# Antibody Fv design against an AsnC family transcriptional regulator

The target is an AsnC family transcriptional regulator from Candidatus Woesearchaeota.

Target sequence (residues named without a prefix): MTAAMHWGDPLISAFVLIAVRAGREKKVLNEIQGVKGIEFVNELYGEWDLIAKLEGEQLEAIDHIISDDIRTNPDVKLTSTMIVAR

Starting Fv (heavy chain H: and light chain L:, each numbered sequentially): VH: EVQLQQSGAELVKPGASVKLSCTASGFTFTDYRMHWVKQRPEQGLEWIGRINPKYGYTRYDPKFQGKATITADTSSNSAYLQVSSLTSEDTAVYYCARAPKGHAYLDYWGQGTSVTVSS VL: DIQMTQTTSSLSASLGDRVTISCRASQDSEGRINWYQQKPDGTVKLLIYYLDNLESGVPSRFSGSGSGTDYSLTISNLEQEDVATYFCQQFANFIYTFGGGTKLEIK

Predicted structure:
């Protein structure tokens, strides 16, 4: 995966760990993977169930995706966000 | 005290457009999403869509895509609903309501605006 | 498409009765059902969010329950001020979907 260079302001990237209701991993993945600003979503083994990579022009855009497109999903229990430092 | 004050009743002709307003006070406007809900006589509540007022991100029920346009103005703490190409099916009470950031319930509702489409 | 069904469109009961209003979701809702009250004057208020959480200021005689596709709102001691229409609601696939409503009247 190659980081994109933007004319003007650089994009901000974040990784979001997502815990979902048992057995709903594929459903949640399919529901959120097409959201604008989510680059990819993968299933995980372990404590967390999904990881998503988000991109946006500012932190508030990242926050909007997490709050409105991920956390409002009824099968999502918890999220944990890591902003890419670069 | 939380308030969502909606604009007054509208009597409009078929084919026209109407723009309804909802002005918020008593809370931080950008901590909430603003929603619009339609209620036709003898029908239940229909969700139209919502807006993140800070960034203008919208989402609509597909039935209203192209029919309804939701906007917001953070300088006046207001959300707006425009309904275009009015027909008798658009005669309804239109409610604004808010949802807390990250949640999917409407915790406060405006008083409703009656729109009557008649020739 | 998600549908919410309230098969009872109107219901009459006496003051002091225990009243149960039912709501069925077309898919498993995982307990994410919200309940709203619409008074005869058109005023709408949130009663219960996410299955059984009572909104601030709502009397404790209201409660929510259910699982899977079947959900209920219960009023344990019906009062005159409870004359209203009650709606269930769910958020799924980025869409808010309401039930058709149940109108509650006092005999």
């Amino acid at each position: 995966m190659t980081a994109a260079m933007h004319w003007g302001d650089p994009l901000i990237s974040a990784f979001v760990l997502i815990a979902v209701r048992a057995g709903r991993e594929k459903k949640v993945l399919n529901e959120i993977q097409g959201v604008k600003g989510i680059e990819f979503v993968n299933e995980l083994y372990g404590e967390w169930d999904l990881i998503a990579k988000l991109e946006g022009e500012q932190l508030e855009a990242i926050d909007h995706i997490i709050s409105d497109d991920i956390r409002t999903n009824p099968d999502v229990k918890l999220t944990s966000t890591m902003i890419v430092a670069r | 005290e939380v308030q969502l004050q909606q604009s007054g009743a509208e009597l409009v002709k078929p084919g026209a457009s109407v723009k309804l307003s909802c002005t918020a006070s008593g809370f931080t406007f950008t901590d909430y999403r603003m929603h619009w809900v339609k209620q036709r006589p003898e029908q239940g509540l229909e969700w139209i869509g919502r807006i993140n007022p800070k960034y203008g991100y919208t989402r609509y029920d597909p039935k209203f895509q192209g029919k309804a346009t939701i906007t917001a103005d953070t300088s006046s703490n207001s959300a707006y609903l425009q309904v275009s190409s009015l027909t008798s099916e658009d005669t309804a009470v239109y409610y604004c309501a808010r949802a807390p950031k990250g949640h999917a319930y409407l915790d406060y509702w405006g008083q409703g605006t009656s729109v009557t489409v008649s020739s | 498409d998600i549908q919410m069904t309230q098969t009872t469109s109107s219901l009459s009961a006496s003051l002091g009765d225990r009243v149960t209003i039912s709501c069925r979701a077309s898919q498993d809702s995982e307990g994410r059902i919200n309940w709203y009250q619409q008074k005869p004057d058109g005023t709408v208020k949130l009663l219960i969010y996410y299955l059984d959480n009572l909104e601030s200021g709502v009397p404790s005689r209201f409660s929510g329950s259910g699982s899977g596709t079947d959900y209920s709102l219960t009023i344990s001691n019906l009062e005159q001020e409870d004359v209203a229409t009650y709606f269930c609601q769910q958020f799924a696939n980025f869409i808010y979907t309401f039930g058709g409503g149940t109108k509650l009247e006092i005999k």

Every structure and every effect on binding described here is a computational prediction, not a measurement.

## H:Tyr55 to Pro and H:His103 to Lys

The predicted consequence of H:Tyr55 to Pro with H:His103 to Lys is greatly strengthened binding, and this mutant becomes the parent sequence. In CDR-H2, proline rests against Glu60 as tyrosine did, while in CDR-H3 either side chain only grazes Tyr-free surface at Thr72. The gain appears next door, where H:Lys54 now forms a salt bridge with Glu60. Proline may stiffen the loop and position that lysine, though neither mutation is tested alone.

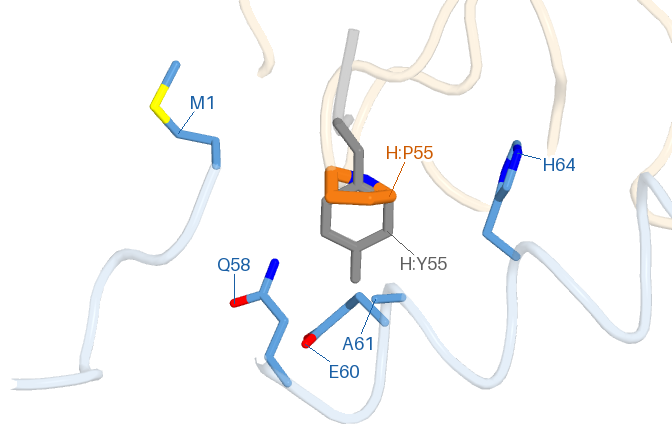
H:Tyr55 to Pro, with the old side chain gray, the new one orange, and target residues including Glu60 and His64 blue. Only one of the repeated predictions is pictured each time, with dashes for its possible hydrogen bonds; some don't hold up in repeat predictions, and the text doesn't count them.

## L:Arg32 to Asn and L:Phe91 to Ile

Placed in the parent sequence, L:Arg32 to Asn and L:Phe91 to Ile leave predicted binding about where it was, and are not kept. Asparagine preserves the CDR-L1 contact with Pro74. In CDR-L3, isoleucine only brushes Thr72 and Pro74, whereas phenylalanine lay against Thr72. Neither original side chain seems essential here.

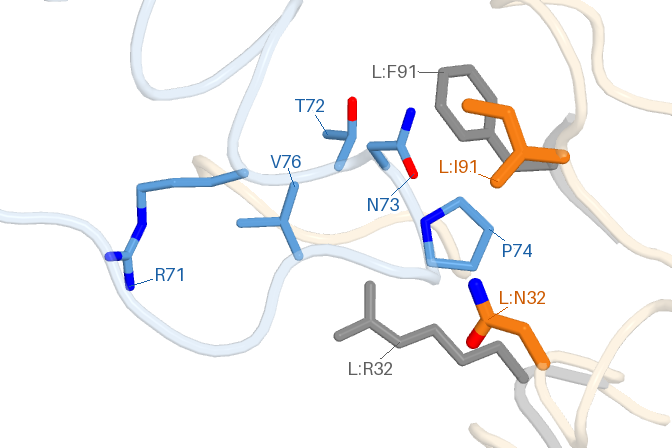
L:Arg32 to Asn and L:Phe91 to Ile beside target Thr72, Asn73 and Pro74.

## H:Arg50 to Gly, H:Lys54 to Glu and L:Arg32 to Trp

The mutant combining H:Arg50 to Gly, H:Lys54 to Glu and L:Arg32 to Trp is modelled as a much weaker binder than the parent sequence. Glycine removes a salt bridge to Asp68, glutamate puts a negative charge beside Glu60, and H:Arg33 loses its hydrogen bond to Ser67. Tryptophan adds a hydrogen bond to the Pro74 backbone, but the poorer charge match with the acidic helix probably outweighs it.

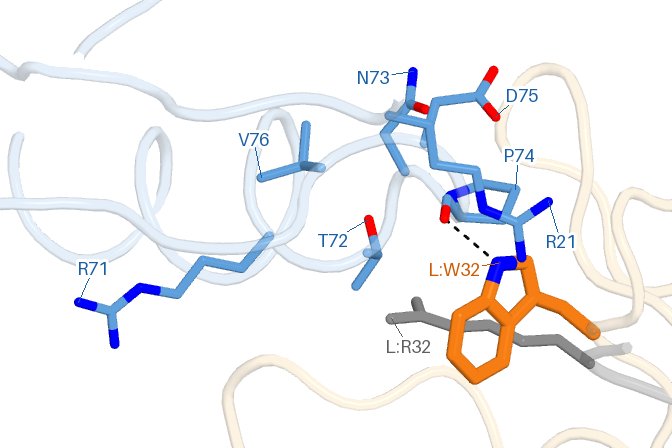
L:Arg32 to Trp near target Asn73, Pro74 and Asp75.

## H:Pro55 to Tyr and H:Lys103 to Gln

With H:Pro55 to Tyr and H:Lys103 to Gln, the binder loses much of its predicted affinity. Tyrosine still meets Glu60 and glutamine still skims Thr72, but H:Lys54 lets go of Glu60. This mirrors the first mutant and supports an indirect role for proline, although a contribution from the charge of H:Lys103 cannot be excluded.

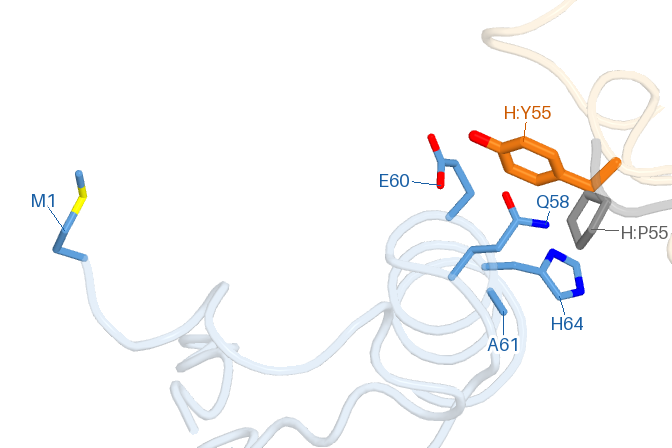
H:Pro55 to Tyr beside target Glu60, Ala61 and His64.

## H:Arg33 to Lys and H:Lys54 to Tyr

The computed result of H:Arg33 to Lys with H:Lys54 to Tyr is sharply weakened binding. In the parent sequence, H:Arg33 of CDR-H1 hydrogen-bonds to Ser67 and pairs with Asp68, while H:Lys54 pairs with Glu60. The mutant cannot be placed reliably on the target, so its contacts are unknown. Plausibly, lysine cannot span neighboring partners as arginine's broad guanidinium does, and tyrosine offers Glu60 no charge.

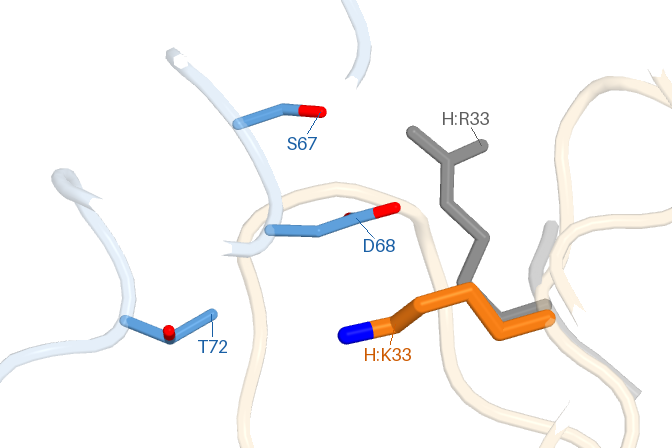
H:Arg33 to Lys with target Ser67, Asp68 and Thr72.

## H:Tyr57 to Thr, H:Gly102 to Tyr and L:Glu30 to Asp

Introducing H:Tyr57 to Thr, H:Gly102 to Tyr and L:Glu30 to Asp shifts predicted binding very unfavorably. Threonine gives up the ring's contacts with Ala61 and His64, H:Asn52 switches from His64 to Asp68, and the H:Lys54 salt bridge breaks. H:Tyr102 settles against Ser67 and Arg71, which glycine hardly reached, and the shorter light-chain acid pairs with Arg24 instead of Arg21. A loosened CDR-H2 is one likely cause.

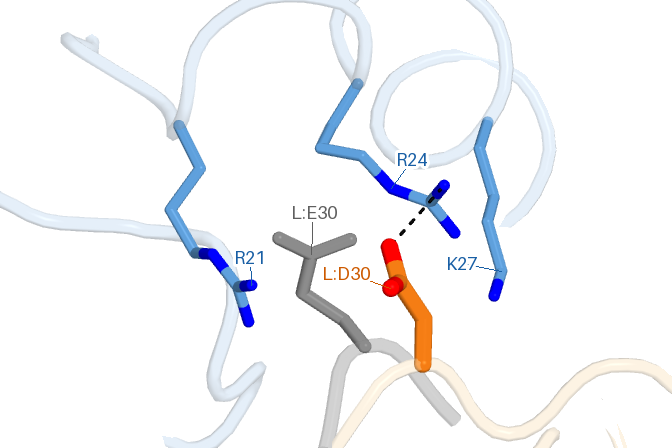
L:Glu30 to Asp near target Arg21, Arg24 and Lys27, with the old binder laid onto the new pose.

## H:Gly102 to Asp, L:Gly31 to Tyr and L:Phe91 to Tyr

Built with H:Gly102 to Asp, L:Gly31 to Tyr and L:Phe91 to Tyr, this mutant is predicted to be the stronger binder and becomes the parent sequence. Aspartate turns a marginal contact into a salt bridge with Arg71 and a hydrogen bond to Ser67. L:Tyr31 lies against Arg21, where glycine had no steady partner. L:Tyr91 covers Pro74 as well as Thr72, and H:Ala104 also meets Pro74.

The mutations share the credit. Their new contacts apparently outweigh the loss of salt bridges from H:Lys54 to Glu60 and from H:Lys101 to Asp63.

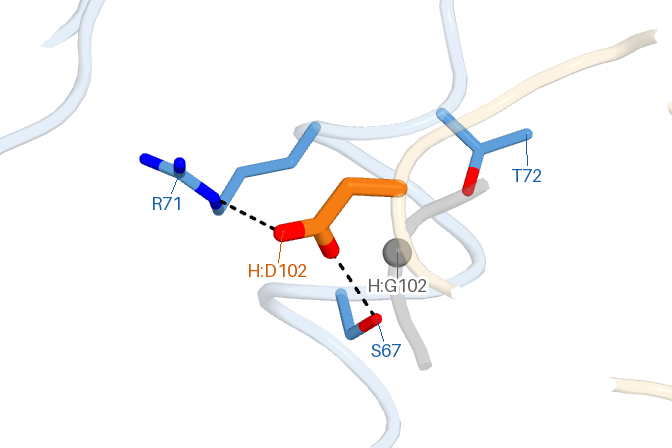
H:Gly102 to Asp beside target Ser67, Arg71 and Thr72.

## H:Tyr57 to Val and L:Tyr91 to His

The mutant carrying H:Tyr57 to Val and L:Tyr91 to His is expected to lose affinity. Valine retains His64 but no longer reaches Ala61. Histidine makes only glancing contact with Thr72 and Pro74, and H:Ala104 comes away from Pro74. Both smaller side chains seem to cover the surface less well, despite added CDR-H2 contacts nearby.

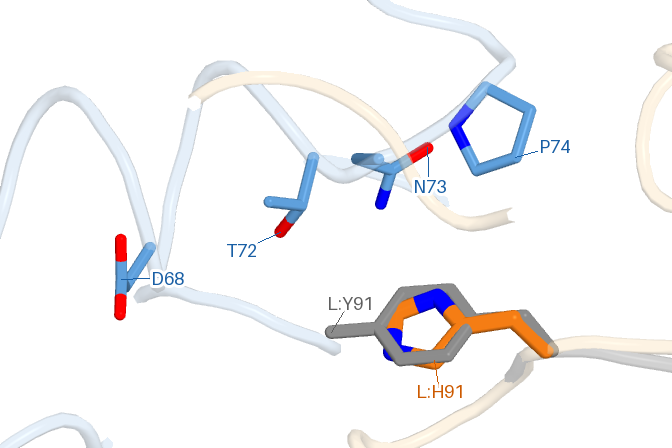
L:Tyr91 to His near target Thr72, Asn73 and Pro74.

## H:Lys103 to Leu and H:Ala104 to Trp

The modelled consequence of H:Lys103 to Leu with H:Ala104 to Trp is weakened binding. Locally little changes: leucine grazes Thr72 and tryptophan sits on Pro74, like their predecessors. However, L:Asp28 loses Arg24 and Lys27, and L:Tyr31 leaves Arg21, with L:Glu30 and L:Tyr50 taking over those partners. The bulky indole may nudge the light chain into a poorer fit.

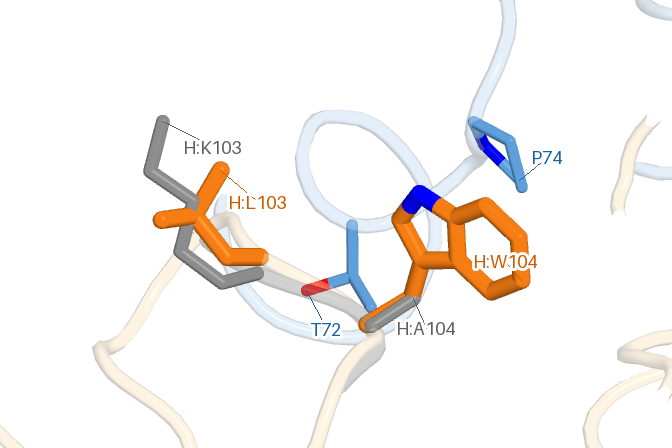
H:Ala104 to Trp and H:Lys103 to Leu beside target Thr72 and Pro74.

## H:Asn52 to Lys and L:Asp28 to Tyr

Added to the parent sequence, H:Asn52 to Lys and L:Asp28 to Tyr leave computed binding roughly unchanged, and are not carried forward. Lysine keeps the hydrogen bond to His64 and adds a salt bridge to Asp68. Tyrosine abandons aspartate's salt bridge to Arg24 and backbone hydrogen bond to Lys27. The gain and loss may cancel, or both may be minor.

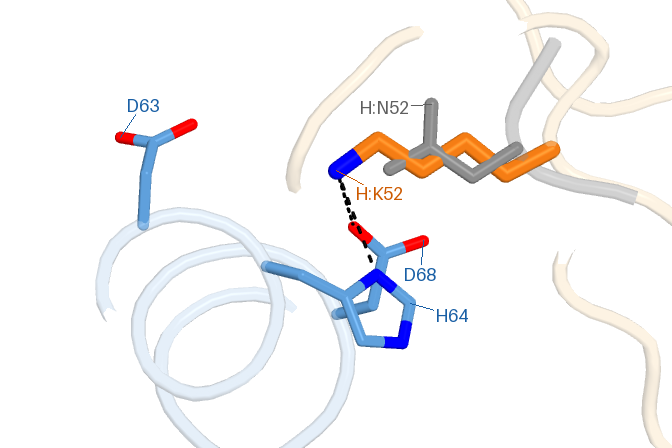
H:Asn52 to Lys with target Asp63, His64 and Asp68.

## H:Tyr57 to Thr, L:Arg32 to Glu and L:Tyr50 to Gln

The mutant with H:Tyr57 to Thr, L:Arg32 to Glu and L:Tyr50 to Gln is predicted to be the weaker binder. Threonine again forfeits Ala61 and His64. Glutamate stays on Pro74 but lacks the links that L:Arg32 now makes to Glu31, Asp75 and Asn73, and glutamine in CDR-L2 loses Pro74. The recurring setback when H:Tyr57 shrinks points toward that ring without isolating it.

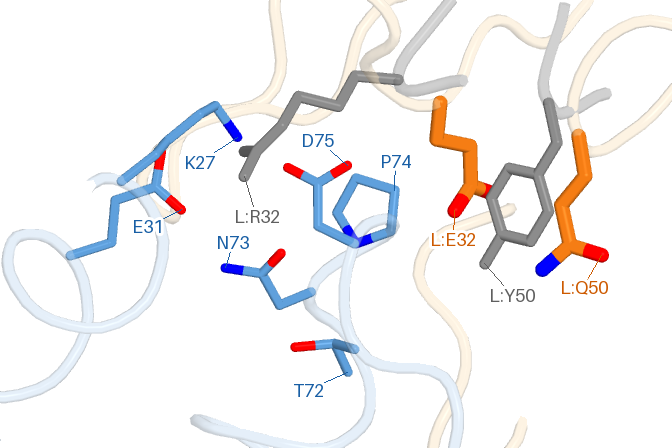
L:Arg32 to Glu and L:Tyr50 to Gln near target Glu31, Pro74 and Asp75.

## H:Ala104 to Ser, L:Arg32 to Gly and L:Tyr50 to Thr

With H:Ala104 to Ser, L:Arg32 to Gly and L:Tyr50 to Thr, the binder roughly keeps its predicted affinity, and the parent sequence stands. All three positions loosen or lose contact with Pro74, and arginine's salt bridges disappear, so the contacts do not readily explain the result. Perhaps repulsion from Arg24 and Lys27 offsets what L:Arg32 gains from Glu31 and Asp75.

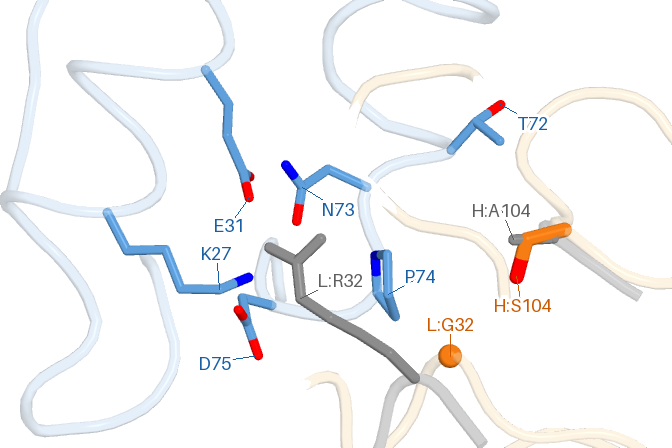
L:Arg32 to Gly and H:Ala104 to Ser near target Glu31, Thr72 and Pro74.

## H:Pro55 to Leu, L:Tyr31 to Asn and L:Tyr91 to Arg

The expected effect of H:Pro55 to Leu, L:Tyr31 to Asn and L:Tyr91 to Arg is weakened binding. Leucine touches His64 as well as Glu60. Asparagine trades Arg21 for Pro74 and a hydrogen bond to Asp75. Arginine hydrogen-bonds to Thr72 but loses Pro74, as does H:Ala104. The new polar bonds may be poor substitutes for aromatic packing, and losing proline's rigidity could also matter.

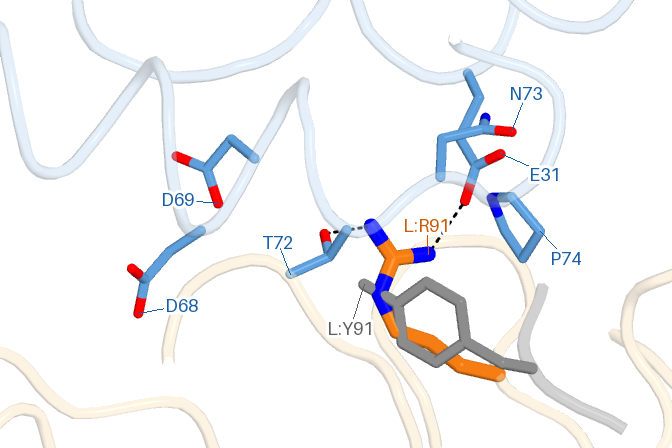
L:Tyr91 to Arg with target Asp68, Thr72 and Pro74.

## L:Asp28 to Leu, L:Tyr31 to Trp and L:Ala92 to Ile

Placing L:Asp28 to Leu, L:Tyr31 to Trp and L:Ala92 to Ile in the parent sequence leaves modelled binding about level, and none is kept. Leucine replaces aspartate's polar bonds with simple packing against Arg24, tryptophan holds on to Arg21, and isoleucine stays peripheral near Lys27 and Glu31. The L:Asp28 salt bridge again looks replaceable, and either aromatic seems to suit Arg21.

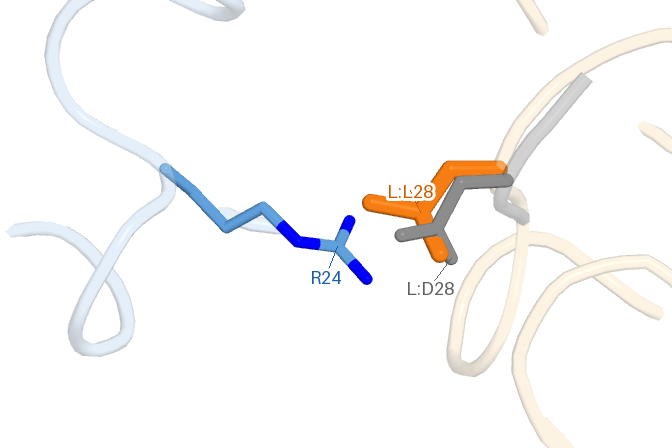
L:Asp28 to Leu beside target Arg24.

## H:Ala104 to Arg, L:Tyr31 to Arg and L:Tyr50 to Leu

The mutant built with H:Ala104 to Arg, L:Tyr31 to Arg and L:Tyr50 to Leu is computed to be a far weaker binder. H:Arg104 engages Thr72 and Asn73 instead of Pro74, while leucine retains Pro74. L:Arg31 has no steady partner, and L:Asp28 loses Arg24 and Lys27. Positive charge probably suits the Arg21 region poorly, and extra bulk in CDR-H3 may again disturb CDR-L1.

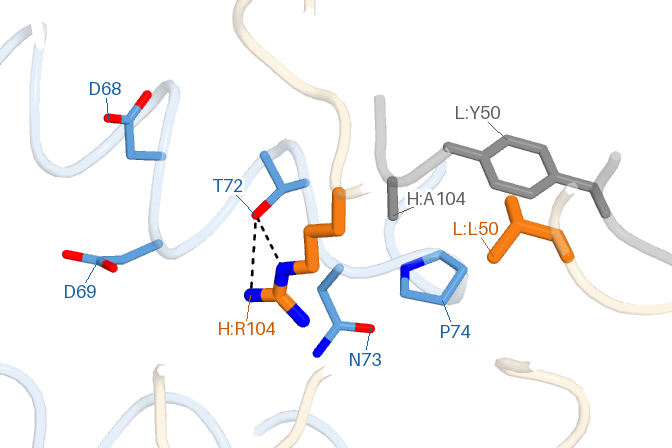
H:Ala104 to Arg and L:Tyr50 to Leu near target Thr72, Asn73 and Pro74.

## The resulting design and what the target wants

The best design carries H:Tyr55 to Pro, H:Gly102 to Asp, H:His103 to Lys, L:Gly31 to Tyr and L:Phe91 to Tyr, and is predicted to bind far better than the starting Fv.

Final sequence: VH: EVQLQQSGAELVKPGASVKLSCTASGFTFTDYRMHWVKQRPEQGLEWIGRINPKPGYTRYDPKFQGKATITADTSSNSAYLQVSSLTSEDTAVYYCARAPKDKAYLDYWGQGTSVTVSS VL: DIQMTQTTSSLSASLGDRVTISCRASQDSEYRINWYQQKPDGTVKLLIYYLDNLESGVPSRFSGSGSGTDYSLTISNLEQEDVATYFCQQYANFIYTFGGGTKLEIK

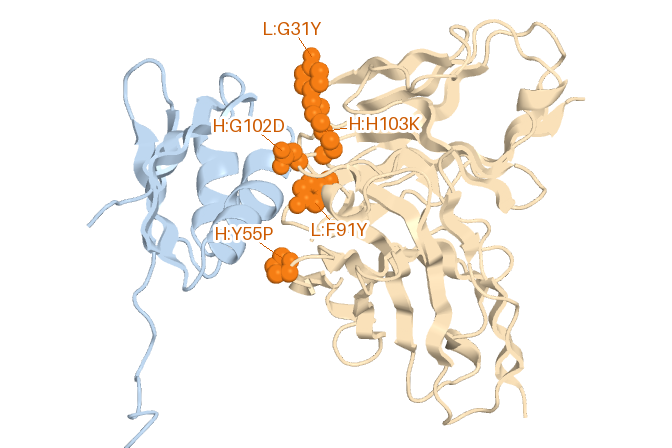
The whole final complex, with the target pale blue, the binder pale orange and side chains that differ from the start as orange spheres.

Because the mutations come in groups, preferences at single positions are inferences. Along the helix from Glu60 to Thr72, the predictions favor matched charges: H:Arg33 and H:Arg50 at Asp68, H:Arg59 at Asp69, and H:Asp102 at Arg71. They also favor H:Lys54 and a rigid H:Pro55 near Glu60.

Around those pairs they favor aromatic cover, with H:Tyr57 over Ala61 and His64, L:Tyr91 over Thr72 and Pro74, and L:Tyr31 or tryptophan against Arg21. H:Ala104 is best kept small, while L:Asp28, L:Arg32 and L:Tyr50 appear more replaceable than their contacts suggest.

The predictions disfavor replacing the arginines at Asp68, placing an acid beside Glu60 or a base beside Arg21, shrinking H:Tyr57, and exchanging L:Tyr31 or L:Tyr91 for more polar side chains.